# Designing a minibinder against a Streptomyces ATP/GTP-binding protein

Target sequence: MSAAAAAPRTATAPPTVWEPGSVIVLVGPPASGKSTWTSARFPPSARVSLDFFRGMLTDSEADQGASEEALALRALVLEGRLRRARTTVCDSTSIEAAARADLLARAHAHGRPVAAVRFDTPLEECLARNAARERTVPEGVVRAMHTALPTVEELYAEGFTAVHHPGDTTP

Starting binder: SGYVSPELKALIRALVEFLIKAFKKMGEGQSVSEKELQEFVDYFMEQLREDYGDFYSDEELEAGREYFRELWLELRAQ

In silico complex, binder last:
């Protein structure tokens, strides 16, 4: 007899081995552990961030085309990895639903799984970690971004095939 | 008062709408001080500069700061 689990889907532990070609979207407020989690699990080649590509380009005095070049590089790398069934981690600001929708559409175009890793680090921990940083985020911003963190149910409704908690994110 | 491209306007609107939604959820939507608003503008415009700064001159980013502030005041009044 099927219990017809009426309860909404919950966040699950991340897999030990990711499905090839997965797109992993990090969702979380400042100081929630996204960079630490990513660095512990993925090589730089799997991390698609604008900061990385901008760093590759900043040896020159960038003109009006440089950010466009960084975005183009990011798009090319993501597209190439999707085609080759390589797993990709997107760790830029993913709070906004529109930014997530673009990543979902790209993954779907290649028939690849797309998962969210939701960092629900308690607000007080985010605030404490933030205050200990050399470069701090204004406390009001940390609070706003924590409050605006999408729920697990909202993420599933957006079309993620899996929503994970990060597991051990101790920095 | 200065020029702000359609792309930068779209980014700023997304950030402002995100913040307004967050503050409505906290129950503090009308309590944001002028100092706090300036901190939000400074933080988010610096994040845009770090992420997309090669697209935008210092002059355009400065105009974007004012656009952020004006949009915040406009949208929170709704």

All structures and binding outcomes described here are computed predictions, not measurements.

## Methionine 26 to glutamine, arginine 49 to tryptophan

With these two binder substitutions, the modelled interface deteriorates sharply. In the starting design, Met26 rests against target Arg143, Ala144 and Thr147, while Arg49 has no stable partner. The mutant cannot be placed reliably on the target, and neither substitution can be blamed alone. The starting design stays.

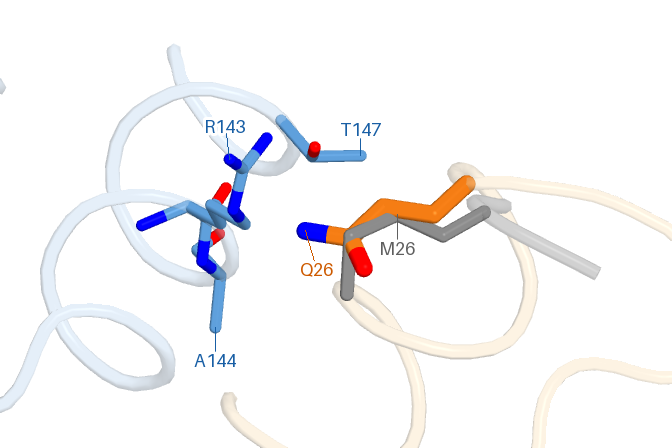
Methionine 26 to glutamine, overlaid on the earlier pose, with the old side chain gray, the new one orange and target Arg143, Ala144 and Thr147 blue. The close-ups each come from a single predicted structure, whose polar contacts are dashed; a bond that most other predictions lack is treated as absent in the text.

## Leucine 15 to proline, glutamate 50 to leucine, tyrosine 52 to serine

The modelled interface improves greatly, making this mutant the best design so far. Binder Glu50 forms a salt bridge with target Arg135, whereas its replacement, leucine, lies against target Arg54. Ser52 gives up the tyrosine's contacts, Pro15 makes no lasting contact, and the binder shifts position. Leucine may suit the nonpolar stretch of the arginine side chain, but this mutant cannot apportion credit.

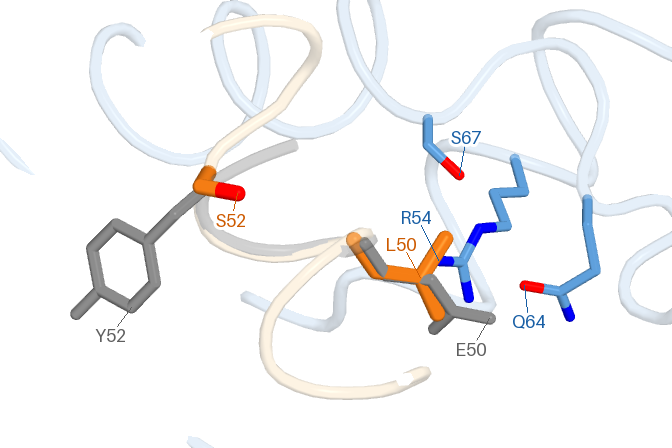
Glutamate 50 to leucine and tyrosine 52 to serine near target Arg54, Gln64 and Ser67, with the old binder overlaid on the new pose.

## Serine 52 to tyrosine

Restoring tyrosine improves the modelled interface, and the substitution is kept. Unlike serine, Tyr52 reaches target Leu71. The pose shifts again, bringing binder Phe44 against target Met145 and binder Leu50 against target Ala62. The previous gain therefore probably came despite the serine.

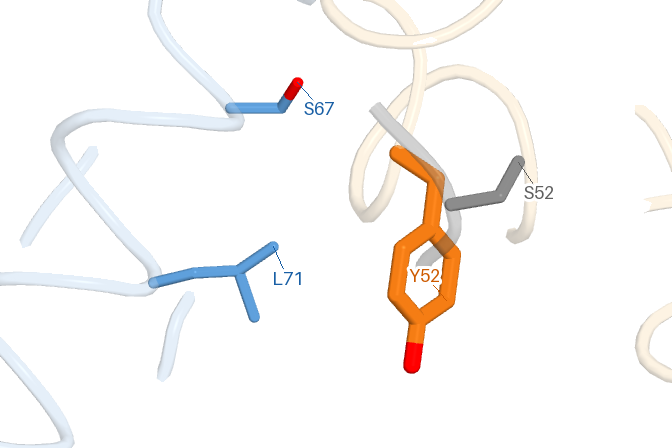
Serine 52 to tyrosine, with target Ser67 and Leu71.

## Leucine 50 to lysine

With lysine here, the modelled interface deteriorates, so leucine stays. Lys50 gains a salt bridge to target Asp51, but loses the contact with Ala62 and brings positive charge close to target Arg54 and Arg135. Repulsion and lost packing plausibly outweigh the new ion pair.

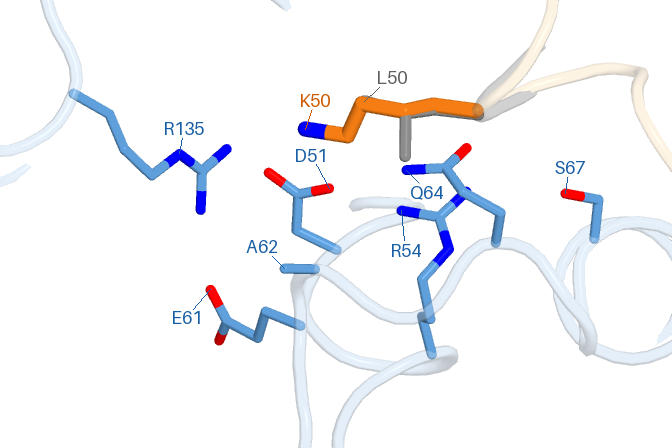
Leucine 50 to lysine, with target Asp51, Arg54, Ala62 and Arg135.

## Arginine 49 to histidine

Histidine leaves the modelled interface about the same and is not adopted. In the current pose, binder Arg49 touches and hydrogen bonds to target Gln64. His49 does both too, which may explain the tolerance.

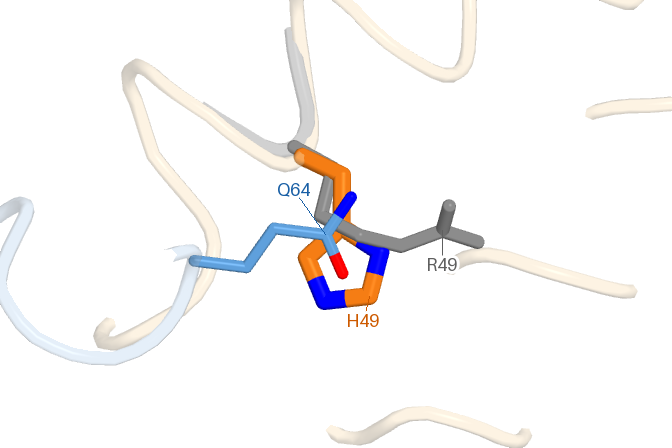
Arginine 49 to histidine, beside target Gln64.

## Tyrosine 52 to arginine

The modelled interface is essentially unchanged by arginine, and Tyr52 remains. Both side chains lean on target Leu71, which serine does not. Enough length to cover this leucine seems to matter more than an aromatic ring.

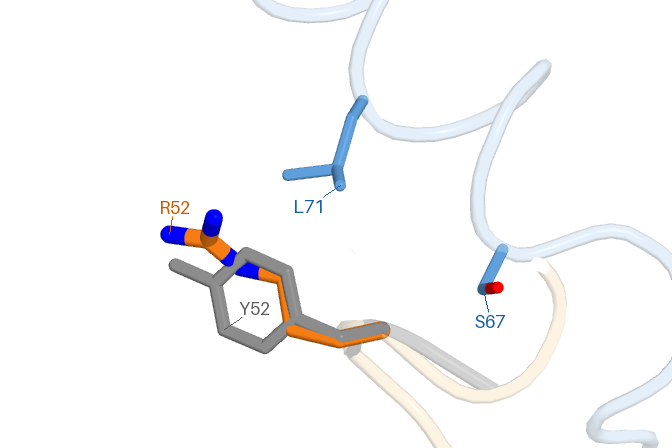
Tyrosine 52 to arginine, with target Ser67 and Leu71.

## Alanine 22 to threonine, glutamate 39 to valine, aspartate 54 to threonine

The modelled interface deteriorates in this mutant, which is set aside. Thr22 and Val39 retain their respective target partners, Ala144 and Pro138, and Thr22 adds Thr147. Thr54, however, touches only target Gly65, losing the aspartate's hydrogen bonds to Ser67 and Glu68. That loss is a plausible cause, though it is not isolated.

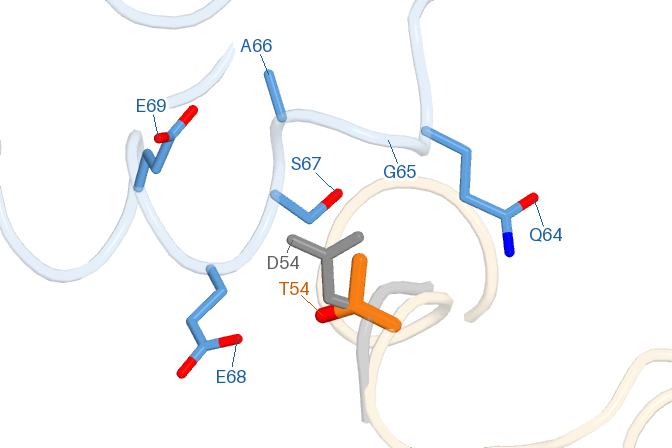
Aspartate 54 to threonine, with target Gly65, Ser67 and Glu68.

## Phenylalanine 40 to leucine, arginine 49 to lysine, leucine 50 to tyrosine

Together these substitutions make the modelled interface deteriorate severely, and none is kept. Leu40 holds target Val141 but loses Gly140, and Lys49 lacks the hydrogen bond to target Gln64. Tyr50 adds hydrogen bonds to target Asp51, Arg54 and Glu61, yet binder Asp51 loses its salt bridge to Arg54. New hydrogen bonds evidently need not compensate for losses elsewhere.

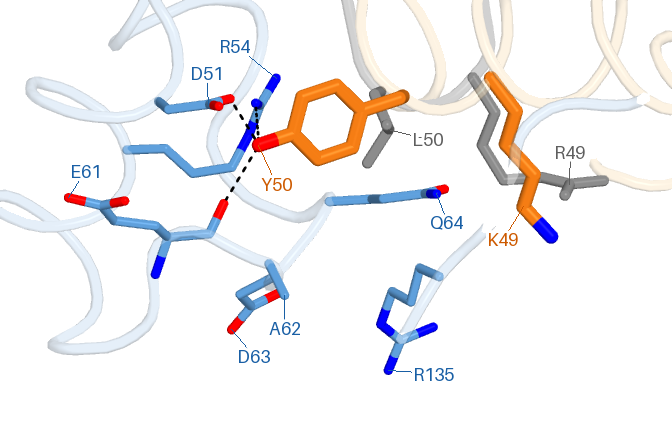
Leucine 50 to tyrosine and arginine 49 to lysine, with target Asp51, Arg54, Glu61 and Gln64.

## Phenylalanine 44 to tyrosine, leucine 61 to tryptophan

This pair improves the modelled interface, and both substitutions enter the best design so far. Their own contacts do not explain why: Tyr44 keeps target Val141 but loses Met145, and binder position 61, in the third helix, has no consistent target contact before or after. The effect may be indirect, since binder Phe23 now meets target Gly140 and binder Glu46 forms a salt bridge with target Arg135.

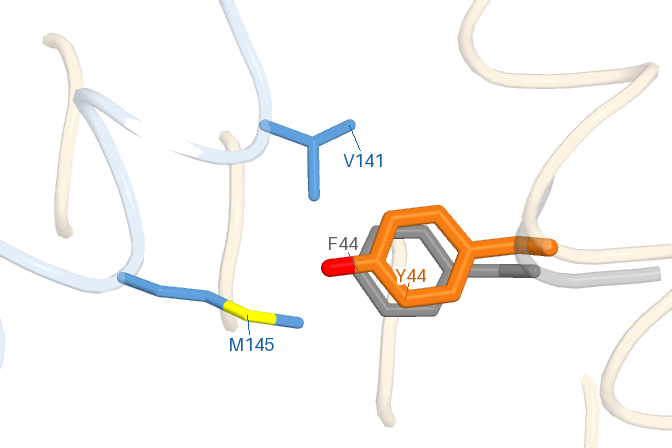
Phenylalanine 44 to tyrosine, with target Val141 and Met145.

## Alanine 22 to arginine, phenylalanine 40 to leucine, tyrosine 52 to asparagine

Here the modelled interface deteriorates greatly, and the mutant is dropped. Where Ala22 sits against target Ala144, Arg22 extends past Thr147 and Ala148 to pair with Glu154. The binder shifts, Leu40 again misses target Gly140, and Asn52 loses target Leu71. Binder Phe18 also leaves Ala144 and Met145. This widespread loss of packing may outweigh the added salt bridge.

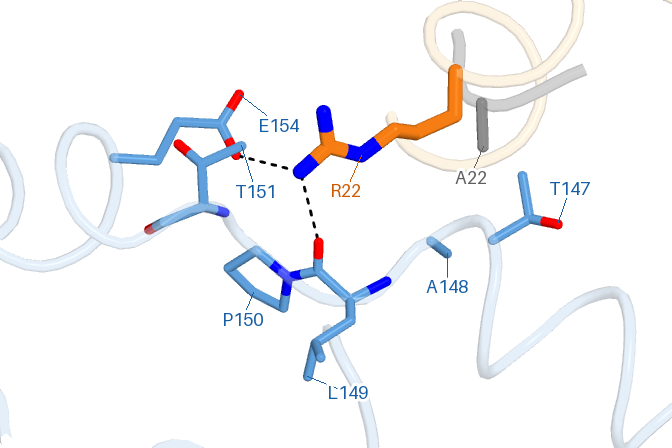
Alanine 22 to arginine near target Thr147, Ala148, Leu149 and Glu154, with the old binder overlaid on the new pose.

## Aspartate 54 to leucine

The modelled interface deteriorates with leucine, so aspartate is retained. Despite lying near the negative charge of target Glu68, binder Asp54 hydrogen bonds to that residue's backbone and fits against Gly65 and Ser67. Leu54 merely grazes Gly65, and binder Tyr52 comes off target Leu71. A nonpolar side chain cannot supply the hydrogen bond, which may help seat this whole segment.

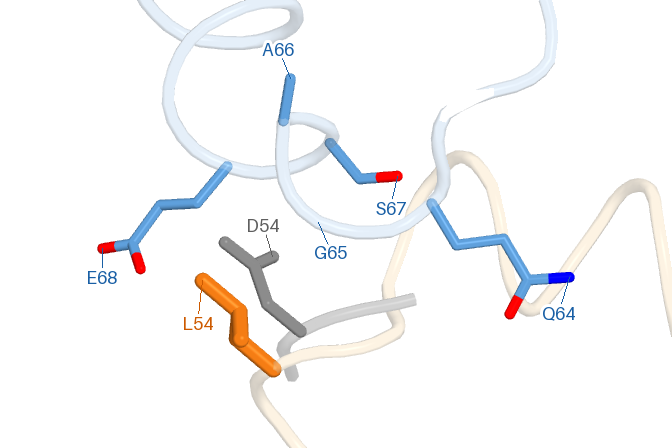
Aspartate 54 to leucine, with target Gln64, Gly65, Ser67 and Glu68.

## Lysine 25 to histidine, leucine 50 to glutamate

With this pair the modelled interface deteriorates, and neither substitution is carried forward. His25 loses the lysine's hydrogen bond to the backbone of target Thr147. Glu50 regains its salt bridge with target Arg135, but leaves Ala62 and sits near the like charge of target Asp51. Either substitution could be responsible, although both charges tried at position 50 meet a repelling neighbour.

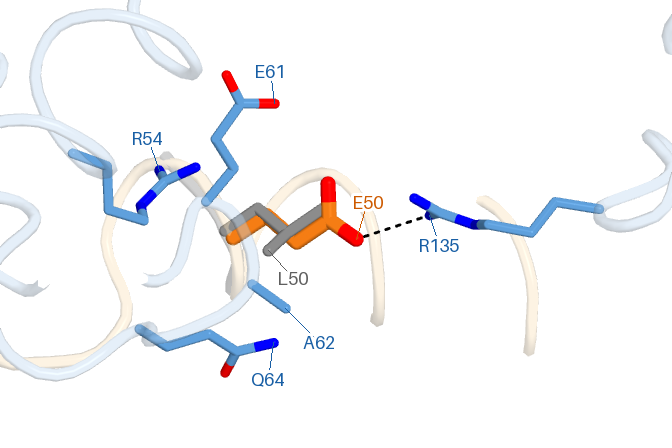
Leucine 50 to glutamate, with target Arg54, Ala62 and Arg135.

## Glutamate 46 to aspartate

Shortening this side chain makes little difference to the modelled interface, and Glu46 stays. Asp46 loses the salt bridge to target Arg135 and only brushes target Gln64, suggesting that the bridge contributes little.

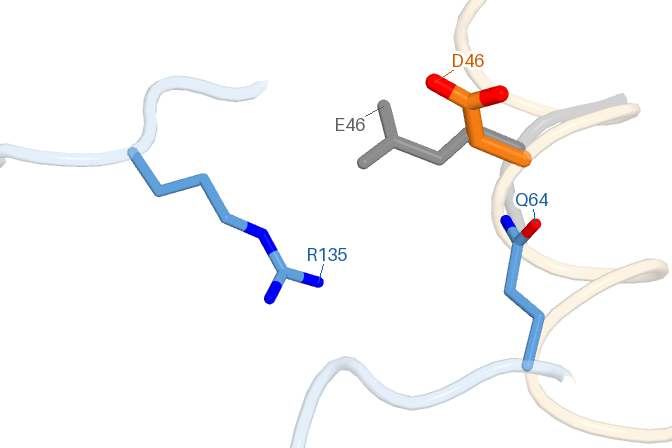
Glutamate 46 to aspartate, with target Gln64 and Arg135.

## Aspartate 54 to glutamine

Glutamine makes the modelled interface deteriorate sharply and is rejected. Like leucine, it hardly reaches target Gly65 and loses the bonds to the target backbone at Gln64 and Glu68. Binder Tyr52 again leaves Leu71, and binder Gly53 loses its backbone bond to Ser67. Polarity alone seems insufficient: the site probably favors aspartate's short reach, its carboxylate, or both.

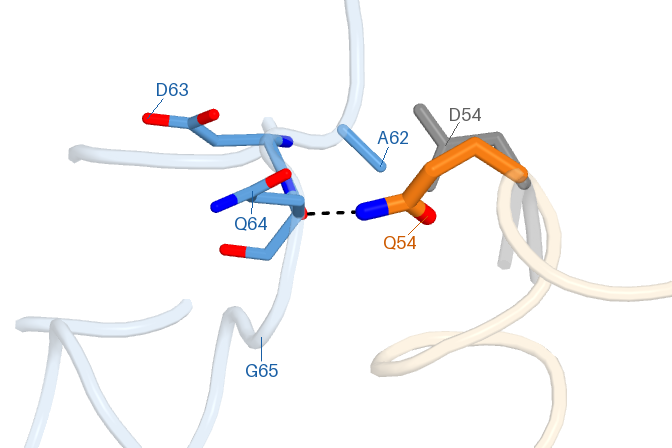
Aspartate 54 to glutamine near target Ala62, Asp63, Gln64 and Gly65, with the old binder overlaid on the new pose.

## Phenylalanine 40 to valine, glutamate 46 to leucine

The modelled interface deteriorates severely, leaving the best design so far in place. Phe40 covers target Gly140 and Val141, whereas Val40 scarcely meets Val141. Leu46 cannot pair with target Arg135, but aspartate loses that bridge without evident cost, so the missing aromatic ring is the likelier cause.

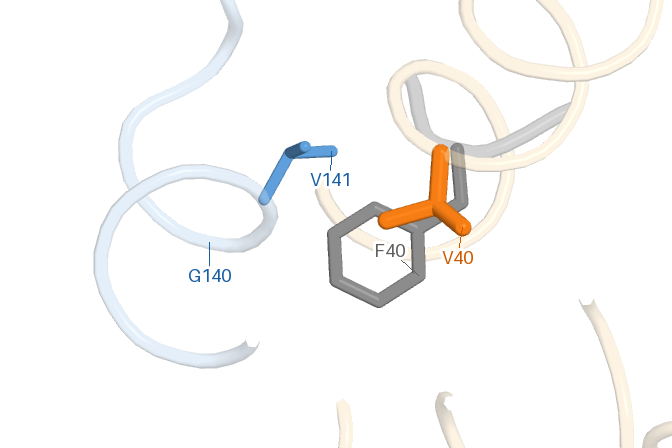
Phenylalanine 40 to valine, with target Gly140 and Val141.

## The final design and what the target favors

The best design overall carries leucine 15 to proline, phenylalanine 44 to tyrosine, glutamate 50 to leucine and leucine 61 to tryptophan. Its modelled interface is greatly improved over the start and is predicted with confidence.

Final binder: SGYVSPELKALIRAPVEFLIKAFKKMGEGQSVSEKELQEFVDYYMEQLRLDYGDFYSDEEWEAGREYFRELWLELRAQ

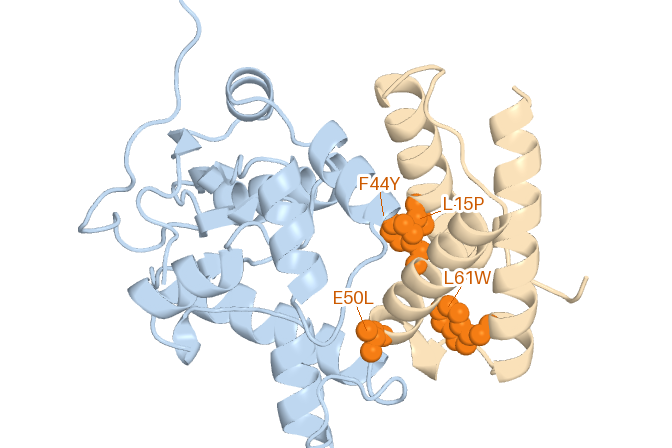
The final complex, with the target pale blue, the binder pale orange and side chains that differ from the start as orange spheres.

The predictions favor largely nonpolar packing along the target from Val137 to Ala148, supplied by binder Phe18, Ala22, Phe23, Met26, Phe40, Tyr43 and Tyr44. A large ring at position 40 appears worth keeping: every mutant with a smaller residue there fares far worse, though each also carries other substitutions.

At the second patch, they favor leucine at binder position 50 against target Arg54 and Ala62, a long side chain such as tyrosine or arginine at 52 over target Leu71, and aspartate at 54 beside the target backbone from Gln64 to Glu68. Binder positions 46 and 49 tolerate aspartate and histidine, respectively.

The predictions argue against replacing binder Asp54, shortening residue 52, or placing lysine, and probably glutamate, at 50 among the target's mixed charges. They favor preserving close packing and backbone hydrogen bonds over trading them for extra salt bridges.